Engineer: An arginine on one target helix meets several light-chain residues of the starting antibody Fv. The target is a nucleotidyltransferase domain-containing protein from Fusobacteriaceae, possibly just one domain of it.

Target sequence: MINLNKLEEAKNRLVKEFSPKKIYIFGSYAWGEPNEDSDLDIMVLTKDCKNKIIEMRRGIKALRGIGFPKDIIVESEMEFKKNSKIENRIESDILERGYLIYENTN

Starting design: VH: QVQLVQSGAEVKKPGSSVKVSCKASGYTFNRLIINWVRQAPGQGLEWIGQIKVADDETNYNAKFQGRVTITVDKSTTTAYMELSSLRSEDTAVYFCAGGPRYLPFNLLRYWGQGTTVTVSS VL: DIQMTQSPSSLSASVGDRVTITCKASQDIDSLLAWYQQKPGKAPKFLIYYADILYWGVPDRFSGSGSGTDFTLTISSLQPEDFATYFCQQILQLPLTFGQGTKLEIK

Predicted structure:
Amino acid sequence: MINLNKLEEAKNRLVKEFSPKKIYIFGSYAWGEPNEDSDLDIMVLTKDCKNKIIEMRRGIKALRGIGFPKDIIVESEMEFKKNSKIENRIESDILERGYLIYENTN
Amino acid sequence: QVQLVQSGAEVKKPGSSVKVSCKASGYTFNRLIINWVRQAPGQGLEWIGQIKVADDETNYNAKFQGRVTITVDKSTTTAYMELSSLRSEDTAVYFCAGGPRYLPFNLLRYWGQGTTVTVSS
Amino acid sequence: DIQMTQSPSSLSASVGDRVTITCKASQDIDSLLAWYQQKPGKAPKFLIYYADILYWGVPDRFSGSGSGTDFTLTISSLQPEDFATYFCQQILQLPLTFGQGTKLEIK
């Protein structure tokens, strides 16, 4: 199980790496019953995201050695907003039931 | 984590059909893409098709077009693959495999244990 | 359809050896390649995705590299549990296609 200290460290590393607009937790840690094998599912919202796989690699490298299983998705705020209006998209679940752990308050 | 559990081994005659089940658990079923992959004895892996659970969108390998049907039952979180007009060459282990739809491209992260289908006279 | 060609088809090695398995795509697939390990009588096990990202729980002795058409799986120091068949797979487009496999055997 991930503890609050590891979650805070993950947040801080991702903020440093991406300078994001928002970071959400989704999946079992946000709206389910996590166990020791559960991934921490993370959505990072940035101003621009031209290649999701490249940005996912950045996130995975930033969290190297963090000591828990994770999935990292990076999207632009614009893409997230558009997709959150589509039924059966994970973005709509995140907007409804996700756990916001960081927001840039310009 | 996603866990995929398949139905048991089947012995079939040429010309008949087989329907293999794949029960998913450990994640929201509507957020999965379920693929079917087979492996003939001593051979490599061959992709049969997939279903995007949320909208029932199917895609089939042209080799199997017209003989394969992939479906889901959302109430039991179970996917099915039915292969008709069986031939001896269809003897193989049939796997369901897949992962979360939100990941880019066609990842086969989770695998069922396999179902042996033997086609013989 | 995108053809995936692995080499070698089989390889004998000893515990502690460094081994390299290659995979070639018939067209540019960017970094959209996965690697799997399969032991006899078992389902394939997901190892590496997007060419070079290790799945959680995969030992650090495994690494992937490459882009475009040429890809490599490396095991830096073989362990007894690593003797298996390894498959590459392009994830770019349907139909999904796999390499023919590389059987890694104990010497």

Analyst: That is target R57, numbering sequentially along each chain rather than by an antibody scheme. Every structure and binding effect here is a model's estimate, and none is measured.

Engineer: True or false: heavy P104L with heavy R109Q, both in CDR-H3, would outperform the starting design.

Analyst: False, it is predicted to underperform badly. Originally P104 rests against target I53 and R109 forms a salt bridge with target D71. The mutant cannot be placed reliably. Leucine loosens proline's hold on the backbone and glutamine removes the charge, so either could be responsible.

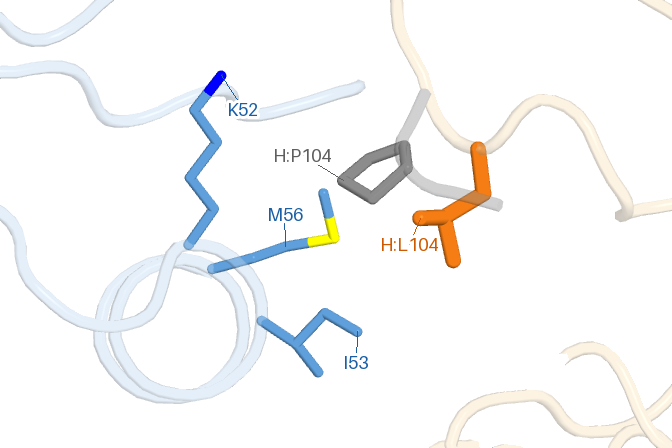
Heavy P104L overlaid on the earlier pose near target K52, I53 and M56, with the old side chain gray, the new one orange and target residues blue. In every panel, a dashed line is a polar contact in that particular model; the text counts only contacts that most of the models share.

Engineer: Might heavy A54S in CDR-H2 with light I53D in CDR-L2 bind more poorly?

Analyst: Yes, far poorer binding is expected. Heavy A54 lies against target N88, and light I53 against target R57 and I60. With both made polar, no dependable pose emerges. Aspartate may suit the greasy I60 badly, though the serine could also contribute.

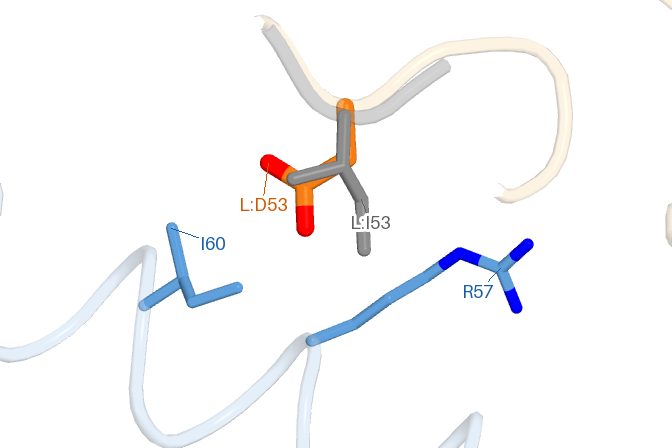
Light I53D overlaid on the earlier pose beside target R57 and I60.

Engineer: Give a verdict on heavy L103F in CDR-H3: tighter, looser or the same?

Analyst: Much looser, by prediction. The leucine only grazes target M56, yet phenylalanine leaves the binding position uncertain. So light a contact doesn't explain the loss.

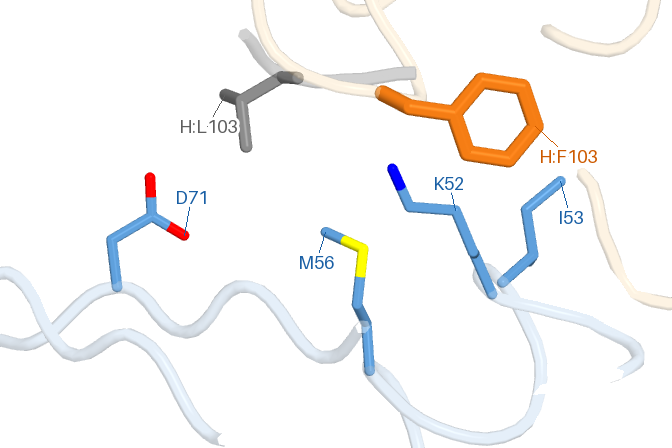
Heavy L103F with target K52, I53, M56 and D71.

Engineer: True or false: heavy N30T in CDR-H1 would beat the starting design.

Analyst: False, the two roughly tie in the predictions. Asparagine brushes target N88 and threonine makes no consistent contact, so little seems at stake. The start remains the working design.

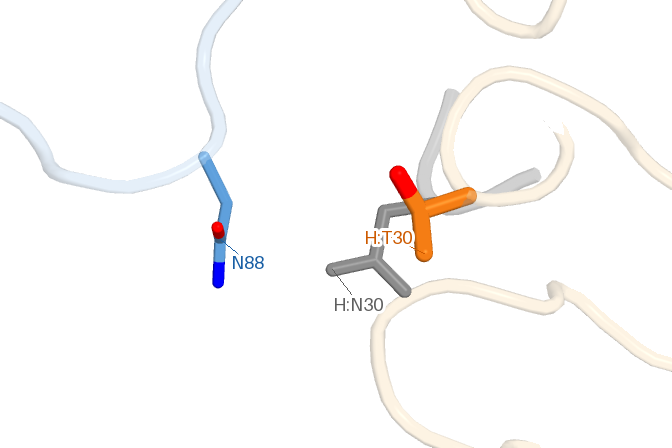
Heavy N30T near target N88.

Engineer: Might heavy Y102S in CDR-H3 with light D52T in CDR-L2 weaken binding?

Analyst: Yes, far weaker binding is predicted. Y102 sets its ring against target F26, I73 and I90 and hydrogen-bonds to target D71, while D52 pairs with target R57. The mutant has neither ring nor charge and finds no convincing pose. The two losses can't be separated.

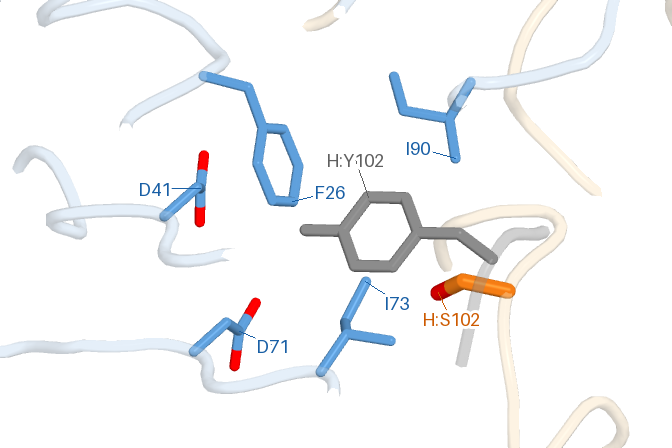
Heavy Y102S overlaid on the earlier pose among target F26, D41, D71, I73 and I90.

Engineer: Tighter, looser or the same for heavy F105R in CDR-H3?

Analyst: Much looser in the model. Phenylalanine covers target I53, and with arginine the complex has no trustworthy arrangement. That hydrophobic spot probably tolerates a charge poorly.

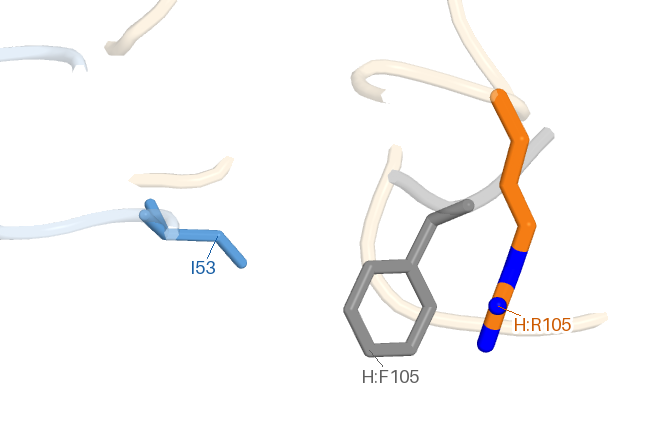
Heavy F105R beside target I53.

Engineer: True or false: light Y49T in the framework with light D52E would outperform the working design.

Analyst: False, it is expected to fall far short. Y49 skims target M56 and I60, and D52 bridges to target R57. Glutamate keeps the charge, yet no reliable pose results. Its extra length may matter, or the missing tyrosine may have supported the loop.

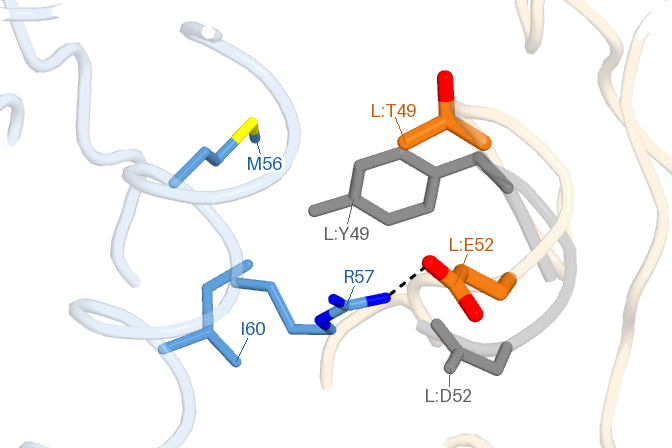
Light D52E and Y49T with target M56, R57 and I60.

Engineer: Might light Y49G with light I53E bind more poorly?

Analyst: Yes, much more poorly, the model suggests, and again it cannot settle on a pose. Both original side chains reach target I60, the tyrosine only faintly. Glutamate could in principle pair with target R57, but the combination strips away nonpolar surface, a plausible cost.

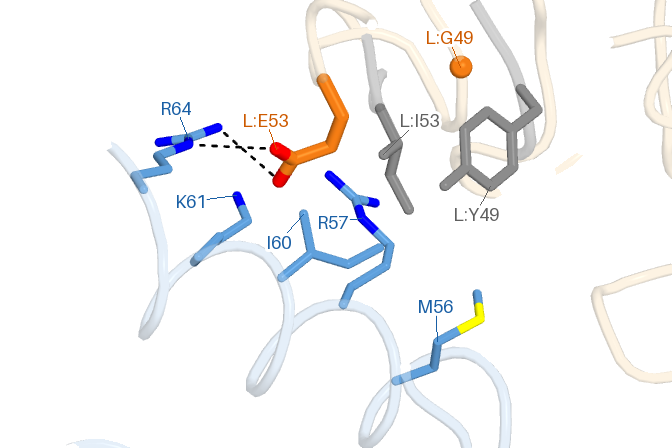
Light I53E and Y49G with target M56, R57, I60, K61 and R64.

Engineer: Your verdict on heavy N30Q with light I53A?

Analyst: Looser, as computed. Glutamine loses the faint touch on target N88, and alanine keeps target I60 but no longer reaches R57. Light Y50 picks up I60, while heavy A54 and P104 lose their contacts. Since threonine at heavy 30 is tolerated, I suspect the alanine, without proof.

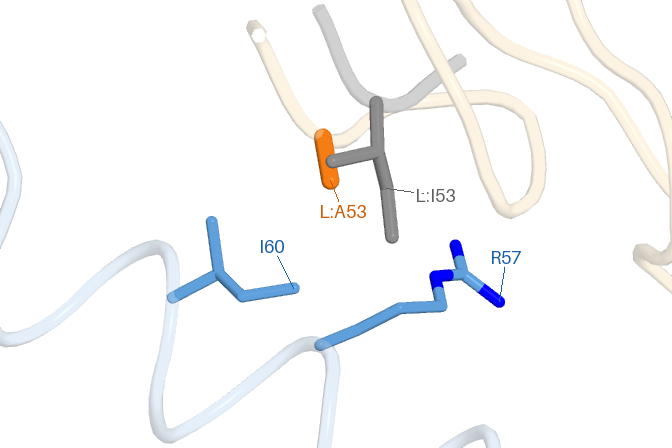
Light I53A beside target R57 and I60.

Engineer: True or false: heavy R31S in CDR-H1 would outperform the working design.

Analyst: True, it is predicted to, and it becomes the working design. Arginine leans on target N88 and forms a salt bridge with target D93, whereas serine just brushes target I90. Meanwhile heavy Q1 gains contact with target D37 and a hydrogen bond to D39. Perhaps the smaller residue lets the heavy chain settle differently, outweighing the lost bridge.

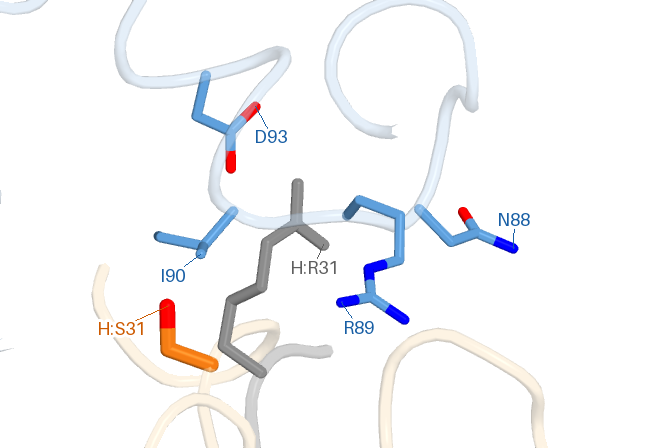
Heavy R31S with target N88, R89, I90 and D93.

Engineer: Might heavy Y27E in CDR-H1 with heavy A54I bind more poorly?

Analyst: No, it should bind better by prediction, and both changes are kept. Tyrosine has no stable target contact, while glutamate lightly meets target S28 and S38. Isoleucine keeps alanine's contact with target N88, offering more surface, and heavy Y102 now presses on target D71. Neither change can claim the gain alone.

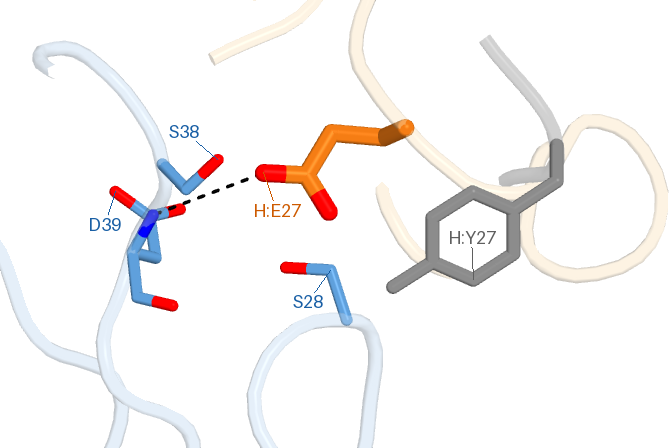
Heavy Y27E near target S28, S38 and D39, with the old binder overlaid on the new pose.

Engineer: Tighter, looser or the same for light Y50W with light W56L, both in CDR-L2?

Analyst: Looser, the model says. Y50 contacts target I53 and M56 and makes a backbone hydrogen bond with R57; tryptophan spreads across those three and I60 without that bond. W56 covers target G67, F68 and P69, but leucine reaches only P69. Light D52 and I53 also lose close packing with R57. Contacts gained elsewhere along the helix apparently don't compensate.

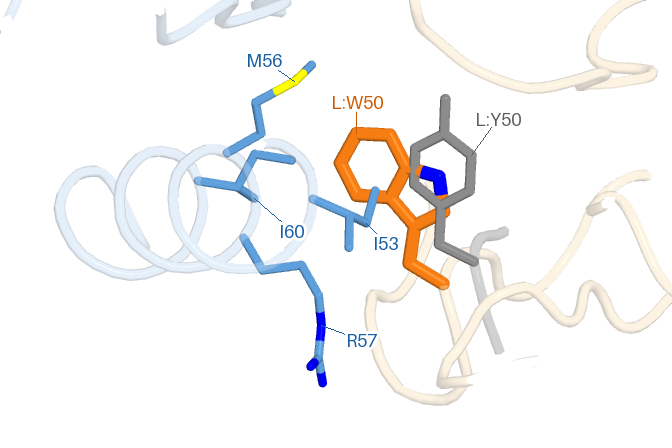
Light Y50W with target I53, M56, R57 and I60.

Engineer: True or false: light L32K in CDR-L1 would beat the working design.

Analyst: False, it is predicted to underperform. Lysine makes fuller contact with target I53 than leucine's glancing touch, but probably pays for bringing a charge to a hydrophobic spot on a helix that already carries several positive residues.

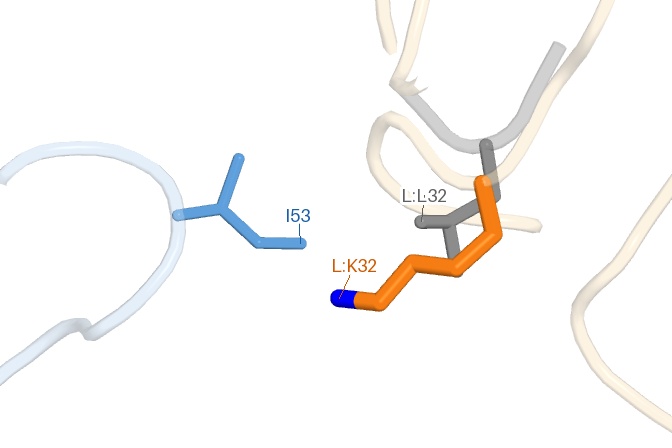
Light L32K beside target I53.

Engineer: Might heavy R101Y in CDR-H3 with light S31L in CDR-L1 bind more poorly?

Analyst: No, better binding is expected, making this the working design. Heavy R101 bonds to the backbone of target N88 and pairs with D93; tyrosine instead hydrogen-bonds to the backbone of target I90. Light 31 trades a hydrogen bond with target R57 for packing against it. Heavy P104 gains target K52 and M56, and light L32 gains target I53, although heavy Y102 loses its links to target D41 and D71. Snugger packing along the helix may explain the pair's benefit.

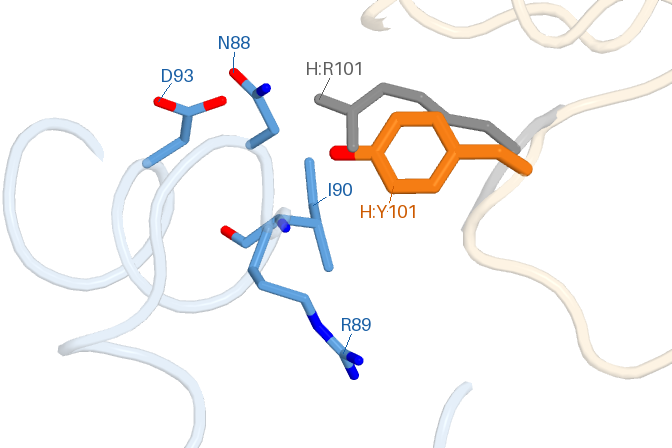
Heavy R101Y with target N88, R89, I90 and D93.

Engineer: And the verdict on heavy L103Y with light Y50F?

Analyst: Predicted looser. Leucine rests on target D71; tyrosine adds target M56, I73 and a hydrogen bond to D41. Phenylalanine keeps Y50's contacts and adds target M56 and I60. Heavy P104 loses target I53, but otherwise the contacts hardly explain the decline. Given L103F, the ring at heavy 103 is a suspect.

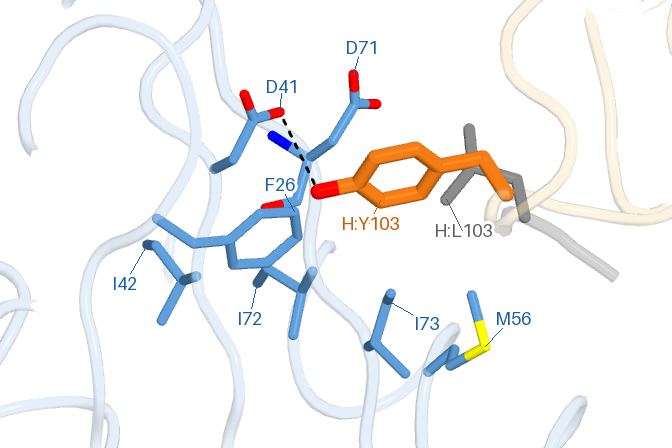
Heavy L103Y among target F26, D41, I42, M56, D71, I72 and I73.

Engineer: Which design comes out best overall?

Analyst: The one carrying heavy Y27E, R31S, A54I and R101Y plus light S31L. It has a confidently modelled interface and is predicted to bind far better than the start.

Its sequence: VH: QVQLVQSGAEVKKPGSSVKVSCKASGETFNSLIINWVRQAPGQGLEWIGQIKVIDDETNYNAKFQGRVTITVDKSTTTAYMELSSLRSEDTAVYFCAGGPYYLPFNLLRYWGQGTTVTVSS VL: DIQMTQSPSSLSASVGDRVTITCKASQDIDLLLAWYQQKPGKAPKFLIYYADILYWGVPDRFSGSGSGTDFTLTISSLQPEDFATYFCQQILQLPLTFGQGTKLEIK

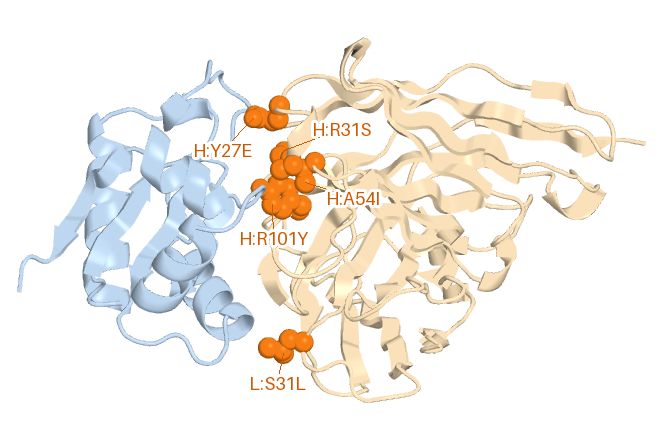
The final complex, with the target pale blue, the binder pale orange and side chains that differ from the start as orange spheres.

Engineer: What does this target want from a binder?

Analyst: The predictions favor nonpolar cover along the target helix: heavy P104 and F105 and light L32 and Y50 at target I53, light Y49 and I53 at target I60, and light L31 at target R57. They keep aromatic rings at heavy Y102, against target F26, I73 and I90, and at light W56, over target G67 to P69. Two charged anchors persist, light D52 with target R57 and K61, and heavy R109 with target D39 and D71, though neither is tested alone. Around target N88 and I90, they favor a small heavy 31 and, as parts of paired changes, heavy I54 and Y101.

They disfavor positive charge beside target I53 and phenylalanine at heavy 103. Less certainly, they also argue against tyrosine there and against shrinking or acidifying light I53. Extra contacts alone don't guarantee better predicted binding, and salt bridges to target D93 appear dispensable.